# Reshaping a helical minibinder against TrmJ

The target is the tRNA methyltransferase TrmJ from Alphaproteobacteria: MTTESVPLLPRPIVILVEPQLAENIGMTARAMANFGLSELRLVAPKGGWPKKGVRETASGATHVLDGARIHATVGEAVADLHYLLATTARERGQMKRVFAPEDAMREVAARGGAGERVGILFGRERVGLSNDEVSLADAIVTFPVAPDYSSLNLAQSVLLLAYEWRRAAGLAVLPFDGGMRSPPAAREAVLSLFESLEGALDAAGYYPPEKRGGMVRNMRDMFHRMQMTEQDVRSLRGALRALARRPEES

The starting binder has 91 residues: SNEFPVEFLKLLMRYMIRLLARFLSNPPDEVTEEDIEDMKHLYRLLKKMYKLLMTEYNLDEETKKELKELFKSLKKEYKKFKKKFKKKKKS

Predicted complex (target, then binder):
Amino acid sequence: MTTESVPLLPRPIVILVEPQLAENIGMTARAMANFGLSELRLVAPKGGWPKKGVRETASGATHVLDGARIHATVGEAVADLHYLLATTARERGQMKRVFAPEDAMREVAARGGAGERVGILFGRERVGLSNDEVSLADAIVTFPVAPDYSSLNLAQSVLLLAYEWRRAAGLAVLPFDGGMRSPPAAREAVLSLFESLEGALDAAGYYPPEKRGGMVRNMRDMFHRMQMTEQDVRSLRGALRALARRPEES
Amino acid sequence: SNEFPVEFLKLLMRYMIRLLARFLSNPPDEVTEEDIEDMKHLYRLLKKMYKLLMTEYNLDEETKKELKELFKSLKKEYKKFKKKFKKKKKS
Repeated sequence: MTTESVPLLPRPIVILVEPQLAENIGMTARAMANFGLSELRLVAPKGGWPKKGVRETASGATHVLDGARIHATVGEAVADLHYLLATTARERGQMKRVFAPEDAMREVAARGGAGERVGILFGRERVGLSNDEVSLADAIVTFPVAPDYSSLNLAQSVLLLAYEWRRAAGLAVLPFDGGMRSPPAAREAVLSLFESLEGALDAAGYYPPEKRGGMVRNMRDMFHRMQMTEQDVRSLRGALRALARRPEES
Repeated sequence: SNEFPVEFLKLLMRYMIRLLARFLSNPPDEVTEEDIEDMKHLYRLLKKMYKLLMTEYNLDEETKKELKELFKSLKKEYKKFKKKFKKKKKS
């Protein structure tokens, strides 16, 4: 088994303020583990901690729960952070930078790369964060939901941000791809192919001299419109080499 | 004029048909996994070229008919090739 070294950017800290439902906390831990987040902080969880039912809903993400830190106040929970985001469904008259999720996590990844510890506040299931709690944050994240269906579950919000963070951190490796997908060919490879093809056709006397310019341009236009992949270029080169090596077989 | 890209595609399709005929006449053990992969990629390339010329170029009806018949022949031979070598897995 080969262990691949993965770049470890400082990961954002997920902070749940007064979470009530065990199922939401467990699903949060699972969402975090799915995307490589591990540091969870709970501010005054309702009903105390440990909380029955949380481990059952975490689906094996117990390392997140075992490392969870419990704080009495938001102030205590954020004291060691250099940058703090608050999630909210609506503006509350505050003059803060507002991010969509993708942009927020791009900012988080950049700050982590610069050595900052970053936290993200998530509010209570029904009422969210208070204005005083939001006032502690440097910026706001809001989810671009449909106008008539603006409410998101606590764990769903964490899941969306965890996914966007993994993309922004450059760690989103697909578990499989669509099979034989080849990347687009670089322009140098395409232009080199044109030179080889045109040279071979010149040597074979294929072009009427008076029509050569137009014929070359028409062929190049076709290949440009094909949007060749690296594999397409390799396949065509192989065919051209094979044709060039067998001039007498007919 | 559009004649040259069409003639180039015809050349490549006839080449591939001849190549497929050689593979189909060989014993199964003489066709490698690399050969199978190369034929798949070449077929995809020629199909891509065919679709482009048939849909985005103003070809006359005689030219369309010639290309269509040649491509049908290529497709038929490629299907035979795929079928003959599909189960060439060795443990």

The site is a largely helical surface near the target's C-terminus. Its hydrophobic residues, including Met219, Met222, Phe223, Leu236 and Leu243, are bordered by Tyr206 and the charged Arg225 and Asp232. The binder meets it with two helices.

All structures and binding effects here are computed rather than measured, and may be mistaken. Each mutant is built on the reference, the best design so far, and its replacements are kept only if it becomes the new reference.

## 1. L12K and Y15V

In the binder's first helix, Tyr15 packs against the target's Ala239, Ala242 and Leu243, while Leu12 grazes Leu236, Ala239 and Leu243. How do L12K and Y15V affect recognition?

Predicted recognition suffers badly, and no reliable pose emerges. Lysine brings charge to a hydrophobic patch and valine has less reach than tyrosine, so either could be responsible.

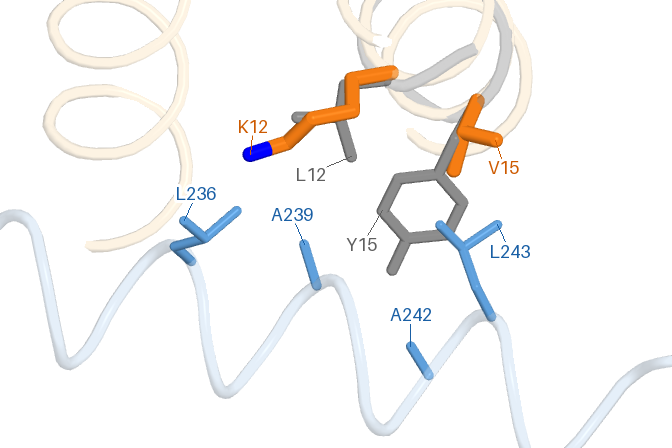
Y15V and L12K on the reference pose near target Leu236, Ala239, Ala242 and Leu243, with old side chains gray, new ones orange and target residues blue. The close-ups each come from a single predicted structure, whose polar contacts are dashed; only those that persist from model to model count as bonds in the text.

## 2. F4I and E56I

The binder's Phe4 rests on the target's Leu201, Tyr206, Tyr207, Met215 and Met219. Glu56, in the second helix, forms a salt bridge with target Arg225. Would F4I with E56I hurt the grip?

No, predicted binding holds about steady, and the reference stays. Ile4 has no lasting contact and Ile56 only brushes Arg225. Binder Pro5 also loses Asn218, and Phe8 loses Leu236 and Leu240. Neither the ring nor the salt bridge seems essential.

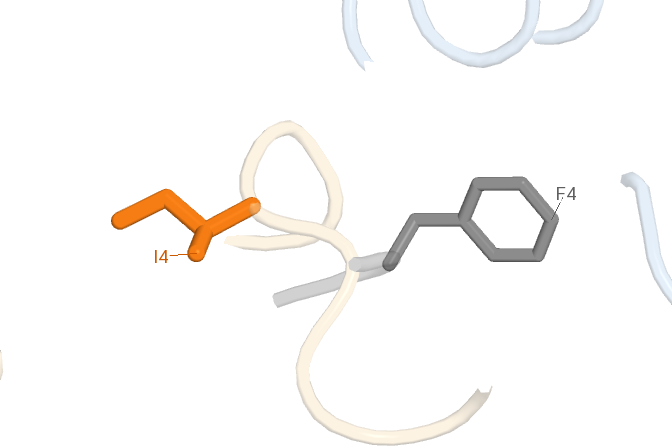
F4I, with the old binder laid onto the new pose and no target residue close enough to draw.

## 3. F8Y, Y15I and L53V

The binder's Phe8 nestles among the target's Leu197, Met219, Phe223, Leu236 and Leu240. Tyr15 covers the Leu243 patch, and Leu53 touches target Met222. Are F8Y, Y15I and L53V bad news?

Yes, modelled binding falls sharply, with no dependable placement. Burying a hydroxyl in Phe8's oily pocket may be costly, though the smaller side chains at 15 and 53 could also loosen packing.

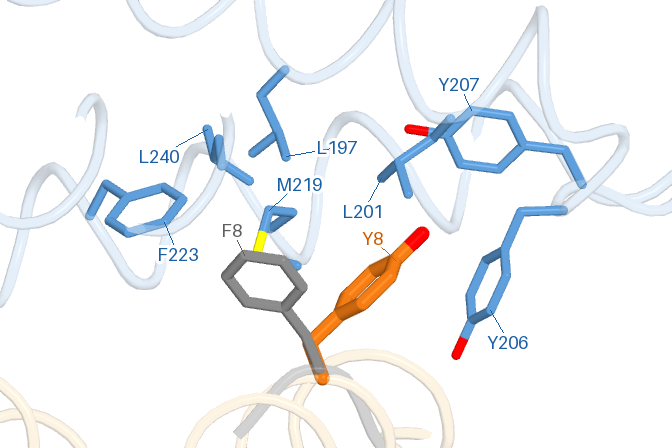
F8Y on the reference pose, among target residues including Leu197, Met219, Phe223 and Leu240.

## 4. Y15H, R18E and K48E

Binder Tyr15 lies against Ala239, Ala242 and Leu243, while Arg18 has no steady partner. Lys48 packs on target Met226, hydrogen-bonds to the backbone of Met226 and Gln227, and pairs with Asp232. What do Y15H, R18E and K48E do to recognition?

It is predicted to deteriorate greatly, leaving the pose uncertain. Glutamate at 48 cannot donate those hydrogen bonds and would probably repel Asp232. Histidine also offers less hydrophobic surface than tyrosine.

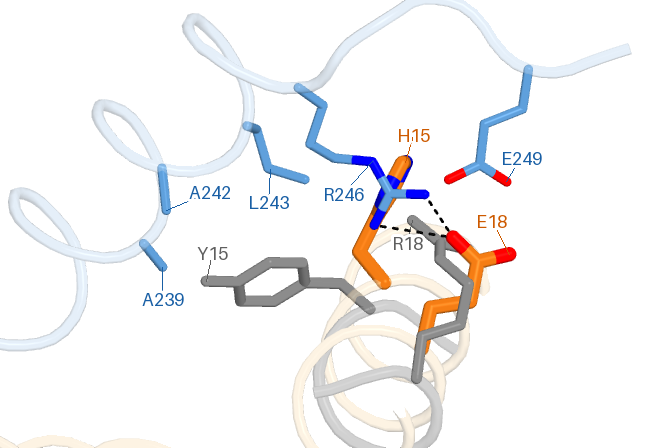
Y15H and R18E with target Ala239, Ala242, Leu243, Arg246 and Glu249.

## 5. E37Q, K40M and L42Q

In the binder's second helix, Glu37 and Lys40 make no stable target contact, and Leu42 skims the target's Ser235 and Ala239. Would E37Q, K40M and L42Q weaken the hold?

Yes, computed binding weakens. Gln37 and Met40 remain unengaged, and Gln42 skims the same residues plus Gly238. Binder Arg18 now sits near the like-charged target Arg246, which may contribute, but the contacts give no clear explanation.

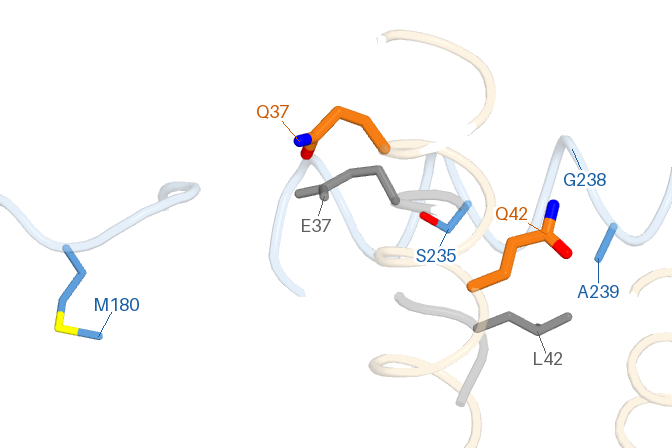
L42Q and E37Q with target Met180, Ser235, Gly238 and Ala239.

## 6. F8Y, L11M and K40F

Binder Phe8 fills its hydrophobic pocket, Leu11 leans on target Leu243, and Lys40 has no regular partner. Do F8Y, L11M and K40F spell trouble?

Yes, predicted binding drops steeply, and the binder finds no convincing position. F8Y has now accompanied this result twice, adding suspicion that the pocket dislikes a hydroxyl, although it is never tested alone.

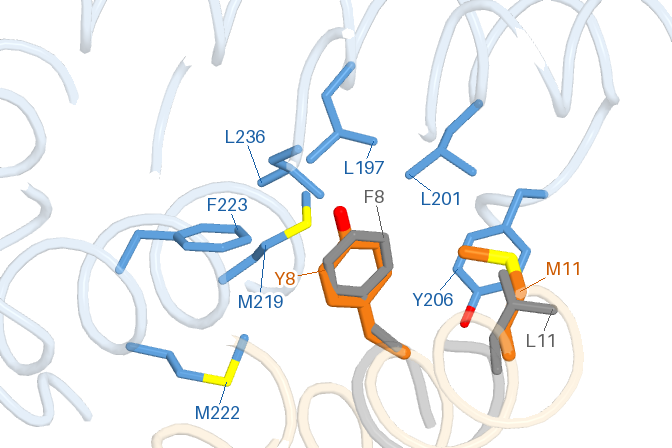
F8Y and L11M with target residues including Leu197, Met219, Phe223 and Leu236.

## 7. L42Q and L53S

Binder Leu42 lightly touches Ser235 and Ala239, while Leu53 packs against Met222. How does recognition respond to L42Q with L53S?

Modelled recognition suffers severely, with no trustworthy pose. Mutant 5 keeps a pose despite L42Q, so L53S is the likelier cause, perhaps compounding it. Small, polar serine would cover the target's methionine poorly.

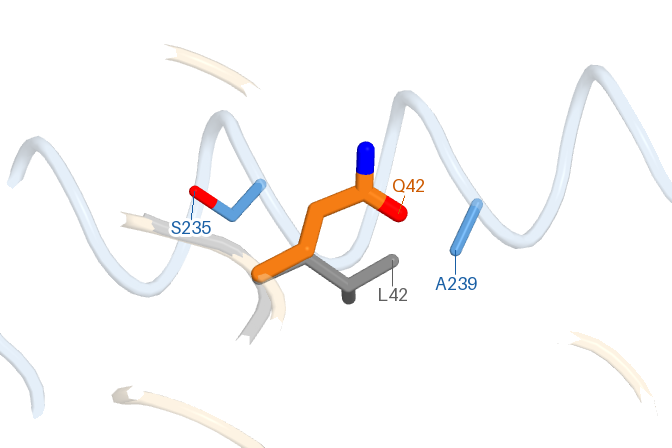
L42Q on the reference pose beside target Ser235 and Ala239.

## 8. F4Y, E37L and L52P

Binder Phe4 sits against the patch around Tyr206, Glu37 is unengaged, and Leu52 contacts the target's Met222, Arg225 and Met226. Would F4Y, E37L and L52P loosen the grip?

Yes, the expected grip is far weaker and the binding mode unresolved. Proline is the natural suspect, since it lacks the backbone hydrogen a helix needs and could distort this contact-rich stretch.

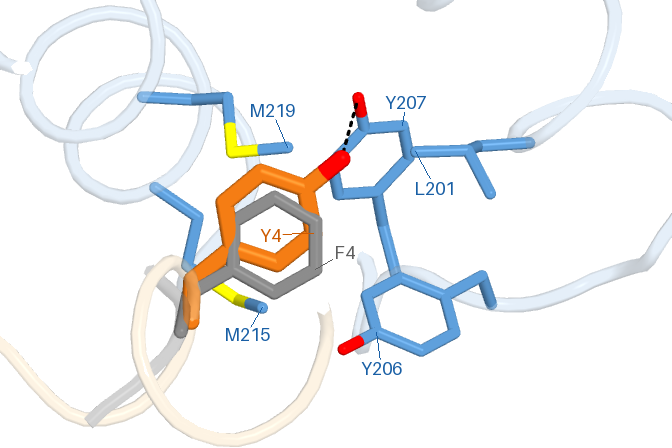
F4Y with target Leu201, Tyr206, Tyr207, Met215 and Met219.

## 9. F4L, F8A and L45N

Binder Phe4 and Phe8 flank target Met219, while Leu45 packs on Asp232, Ser235 and Leu236. Are F4L, F8A and L45N bad for binding?

Yes, predicted binding is much poorer, and no clear pose forms. Alanine would leave Phe8's pocket mostly empty, and asparagine would put a polar group against Leu236. These seem likelier causes than F4L, given mutant 2.

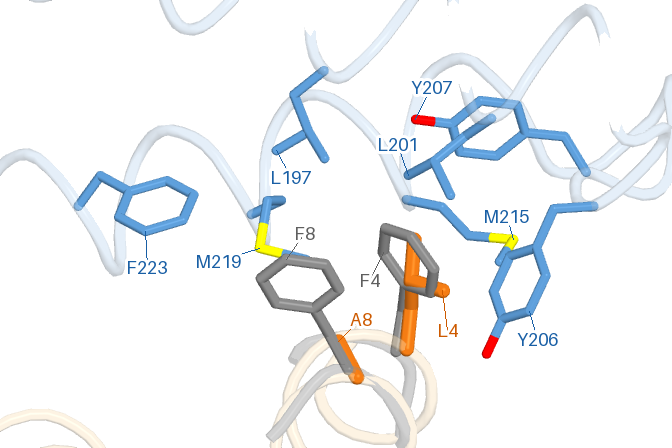
F4L and F8A on the reference pose, with target residues including Leu197, Tyr206, Met219 and Phe223.

## 10. P5E, E7R and H41N

Binder Pro5 contacts the target's Asn218 and Met222, Glu7 grazes Tyr206, and His41 rests on Gln231. What effect do P5E, E7R and H41N have on recognition?

Predicted recognition improves, and this mutant becomes the reference. Glu5 adds Met219 to proline's contacts, Arg7 packs on Tyr206, and Asn41 keeps Gln231. Binder Phe4 trades Leu201 and Met219 for Pro208, and both Phe4 and Phe8 gain hydrogen bonds to Tyr206 involving backbone atoms. The first helix may be better seated, though no single replacement can claim the credit.

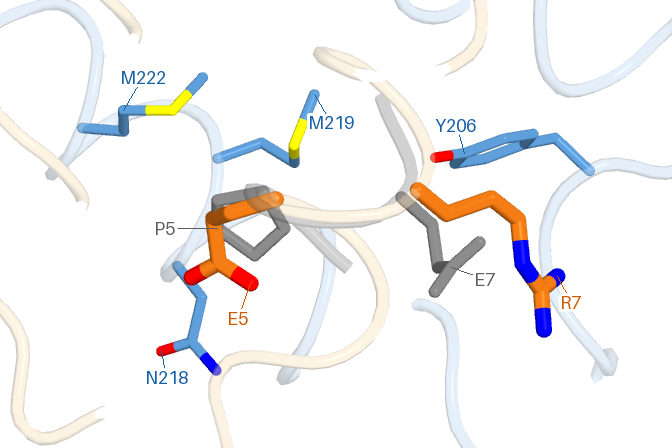
P5E and E7R with target Tyr206, Asn218, Met219 and Met222.

## 11. N2H

Asn2, in the binder's opening loop, has no persistent target contact. Would N2H hurt the grip?

No, it is predicted to improve it, and N2H joins the reference. His2 has no persistent contact here either, so the interface does not explain the gain.

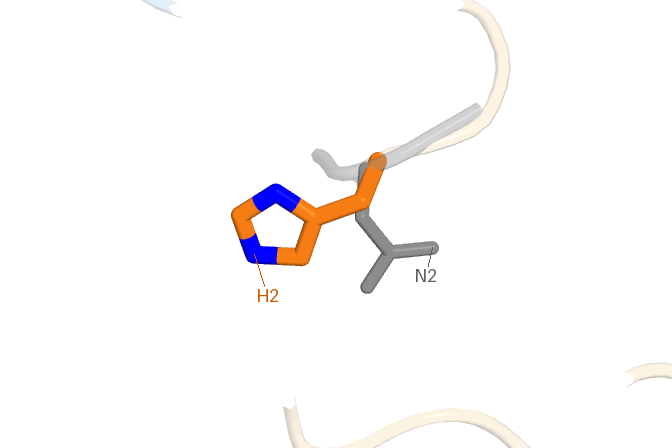
N2H, with no target residue near enough to draw.

## 12. S1R and E5D

Binder Ser1 brushes target Asn218, and Glu5 lies along Asn218, Met219 and Met222. Are S1R and E5D unwelcome news?

Yes, computed binding falls a long way, and the placement becomes unreliable. Aspartate may hold its charge too close to the methionines, offering less nonpolar surface than glutamate or proline. Bulky Arg1 could also interfere.

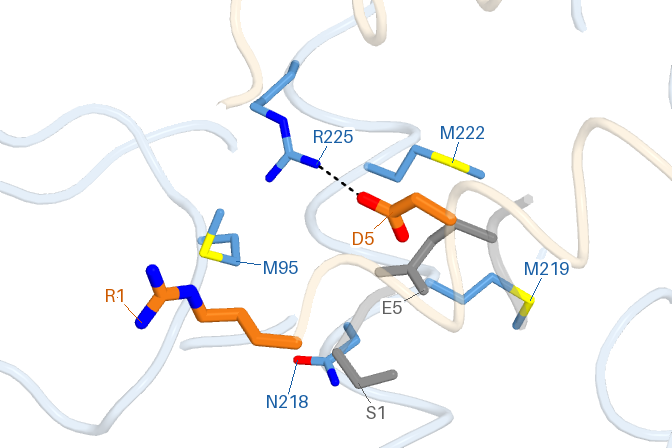
E5D and S1R with target Met95, Asn218, Met219, Met222 and Arg225.

## 13. F4Y, R7V and M49E

Binder Phe4 hydrogen-bonds to Tyr206 and packs on it, Tyr207, Pro208 and Met215. Arg7 also lies on Tyr206, and Met49 meets the target's Met222 and Met226. How does recognition fare with F4Y, R7V and M49E?

It suffers heavily in the prediction, which yields no credible pose. A charge between two methionines is a plausible cause, and valine may also be too short to cover Tyr206.

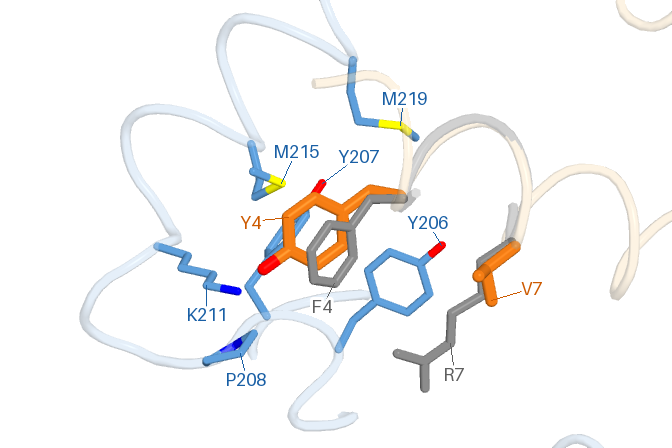
F4Y and R7V on the reference pose, with target residues including Tyr206, Tyr207, Pro208 and Met215.

## 14. F4G and R18E

Binder Phe4 still occupies the Tyr206 patch, and Arg18 only just reaches target Glu249. Would F4G with R18E weaken the hold?

No, modelled binding strengthens, and both replacements are kept. Gly4 gives up the ring's packing but retains the backbone hydrogen bond to Tyr206, while Arg7 gains one to that residue's backbone. Glu18 has no steady contact. Removing the ring may let the helix settle, or reversing the charge near target Arg246 may help.

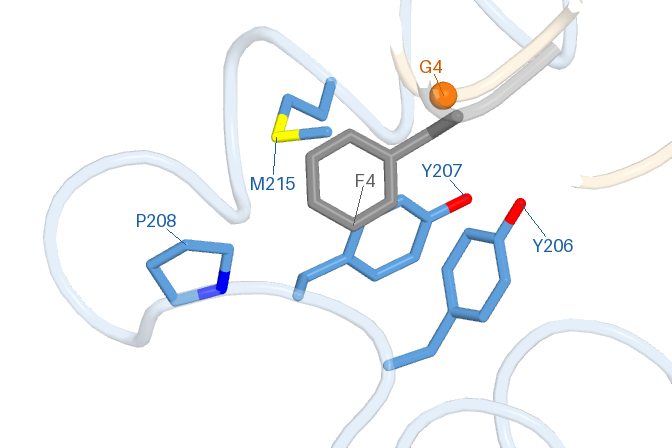
F4G with target Tyr206, Tyr207, Pro208 and Met215.

## What the target wants

The best design is mutant 14, carrying N2H, F4G, P5E, E7R, R18E and H41N: SHEGEVRFLKLLMRYMIELLARFLSNPPDEVTEEDIEDMKNLYRLLKKMYKLLMTEYNLDEETKKELKELFKSLKKEYKKFKKKFKKKKKS

It is predicted to bind far better than the start, with a confidently modelled interface in which His2 and Tyr57 now touch target Met95.

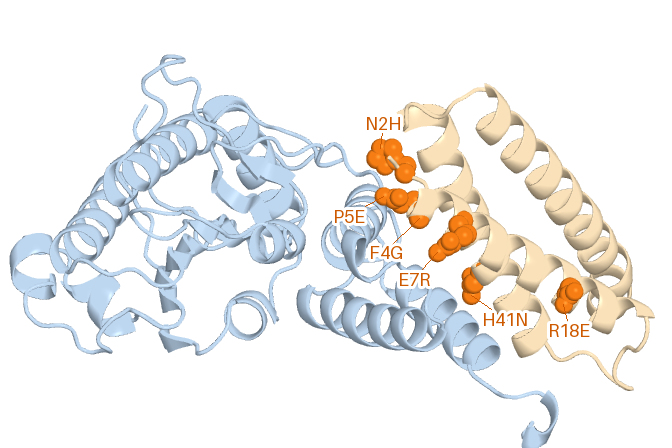
The final complex, with the target pale blue, the binder pale orange and side chains that differ from the start as orange spheres.

The predictions favor a binder with Phe8 in the hydrophobic pocket, Tyr15 over the target's Ala239 and Leu243, and nonpolar Leu45, Met49, Leu52 and Leu53 along Leu236, Met222 and Met226. They also favor positive Lys48 facing Asp232, long side chains at 5 and 7, and backbone hydrogen bonding to Tyr206. Position 4 needs no ring, and Glu56's salt bridge appears dispensable.

They disfavor shrinking the hydrophobic core or making it more polar, reversing Lys48's charge, and putting proline in the second helix. These warnings come from combined replacements, so each remains an inference.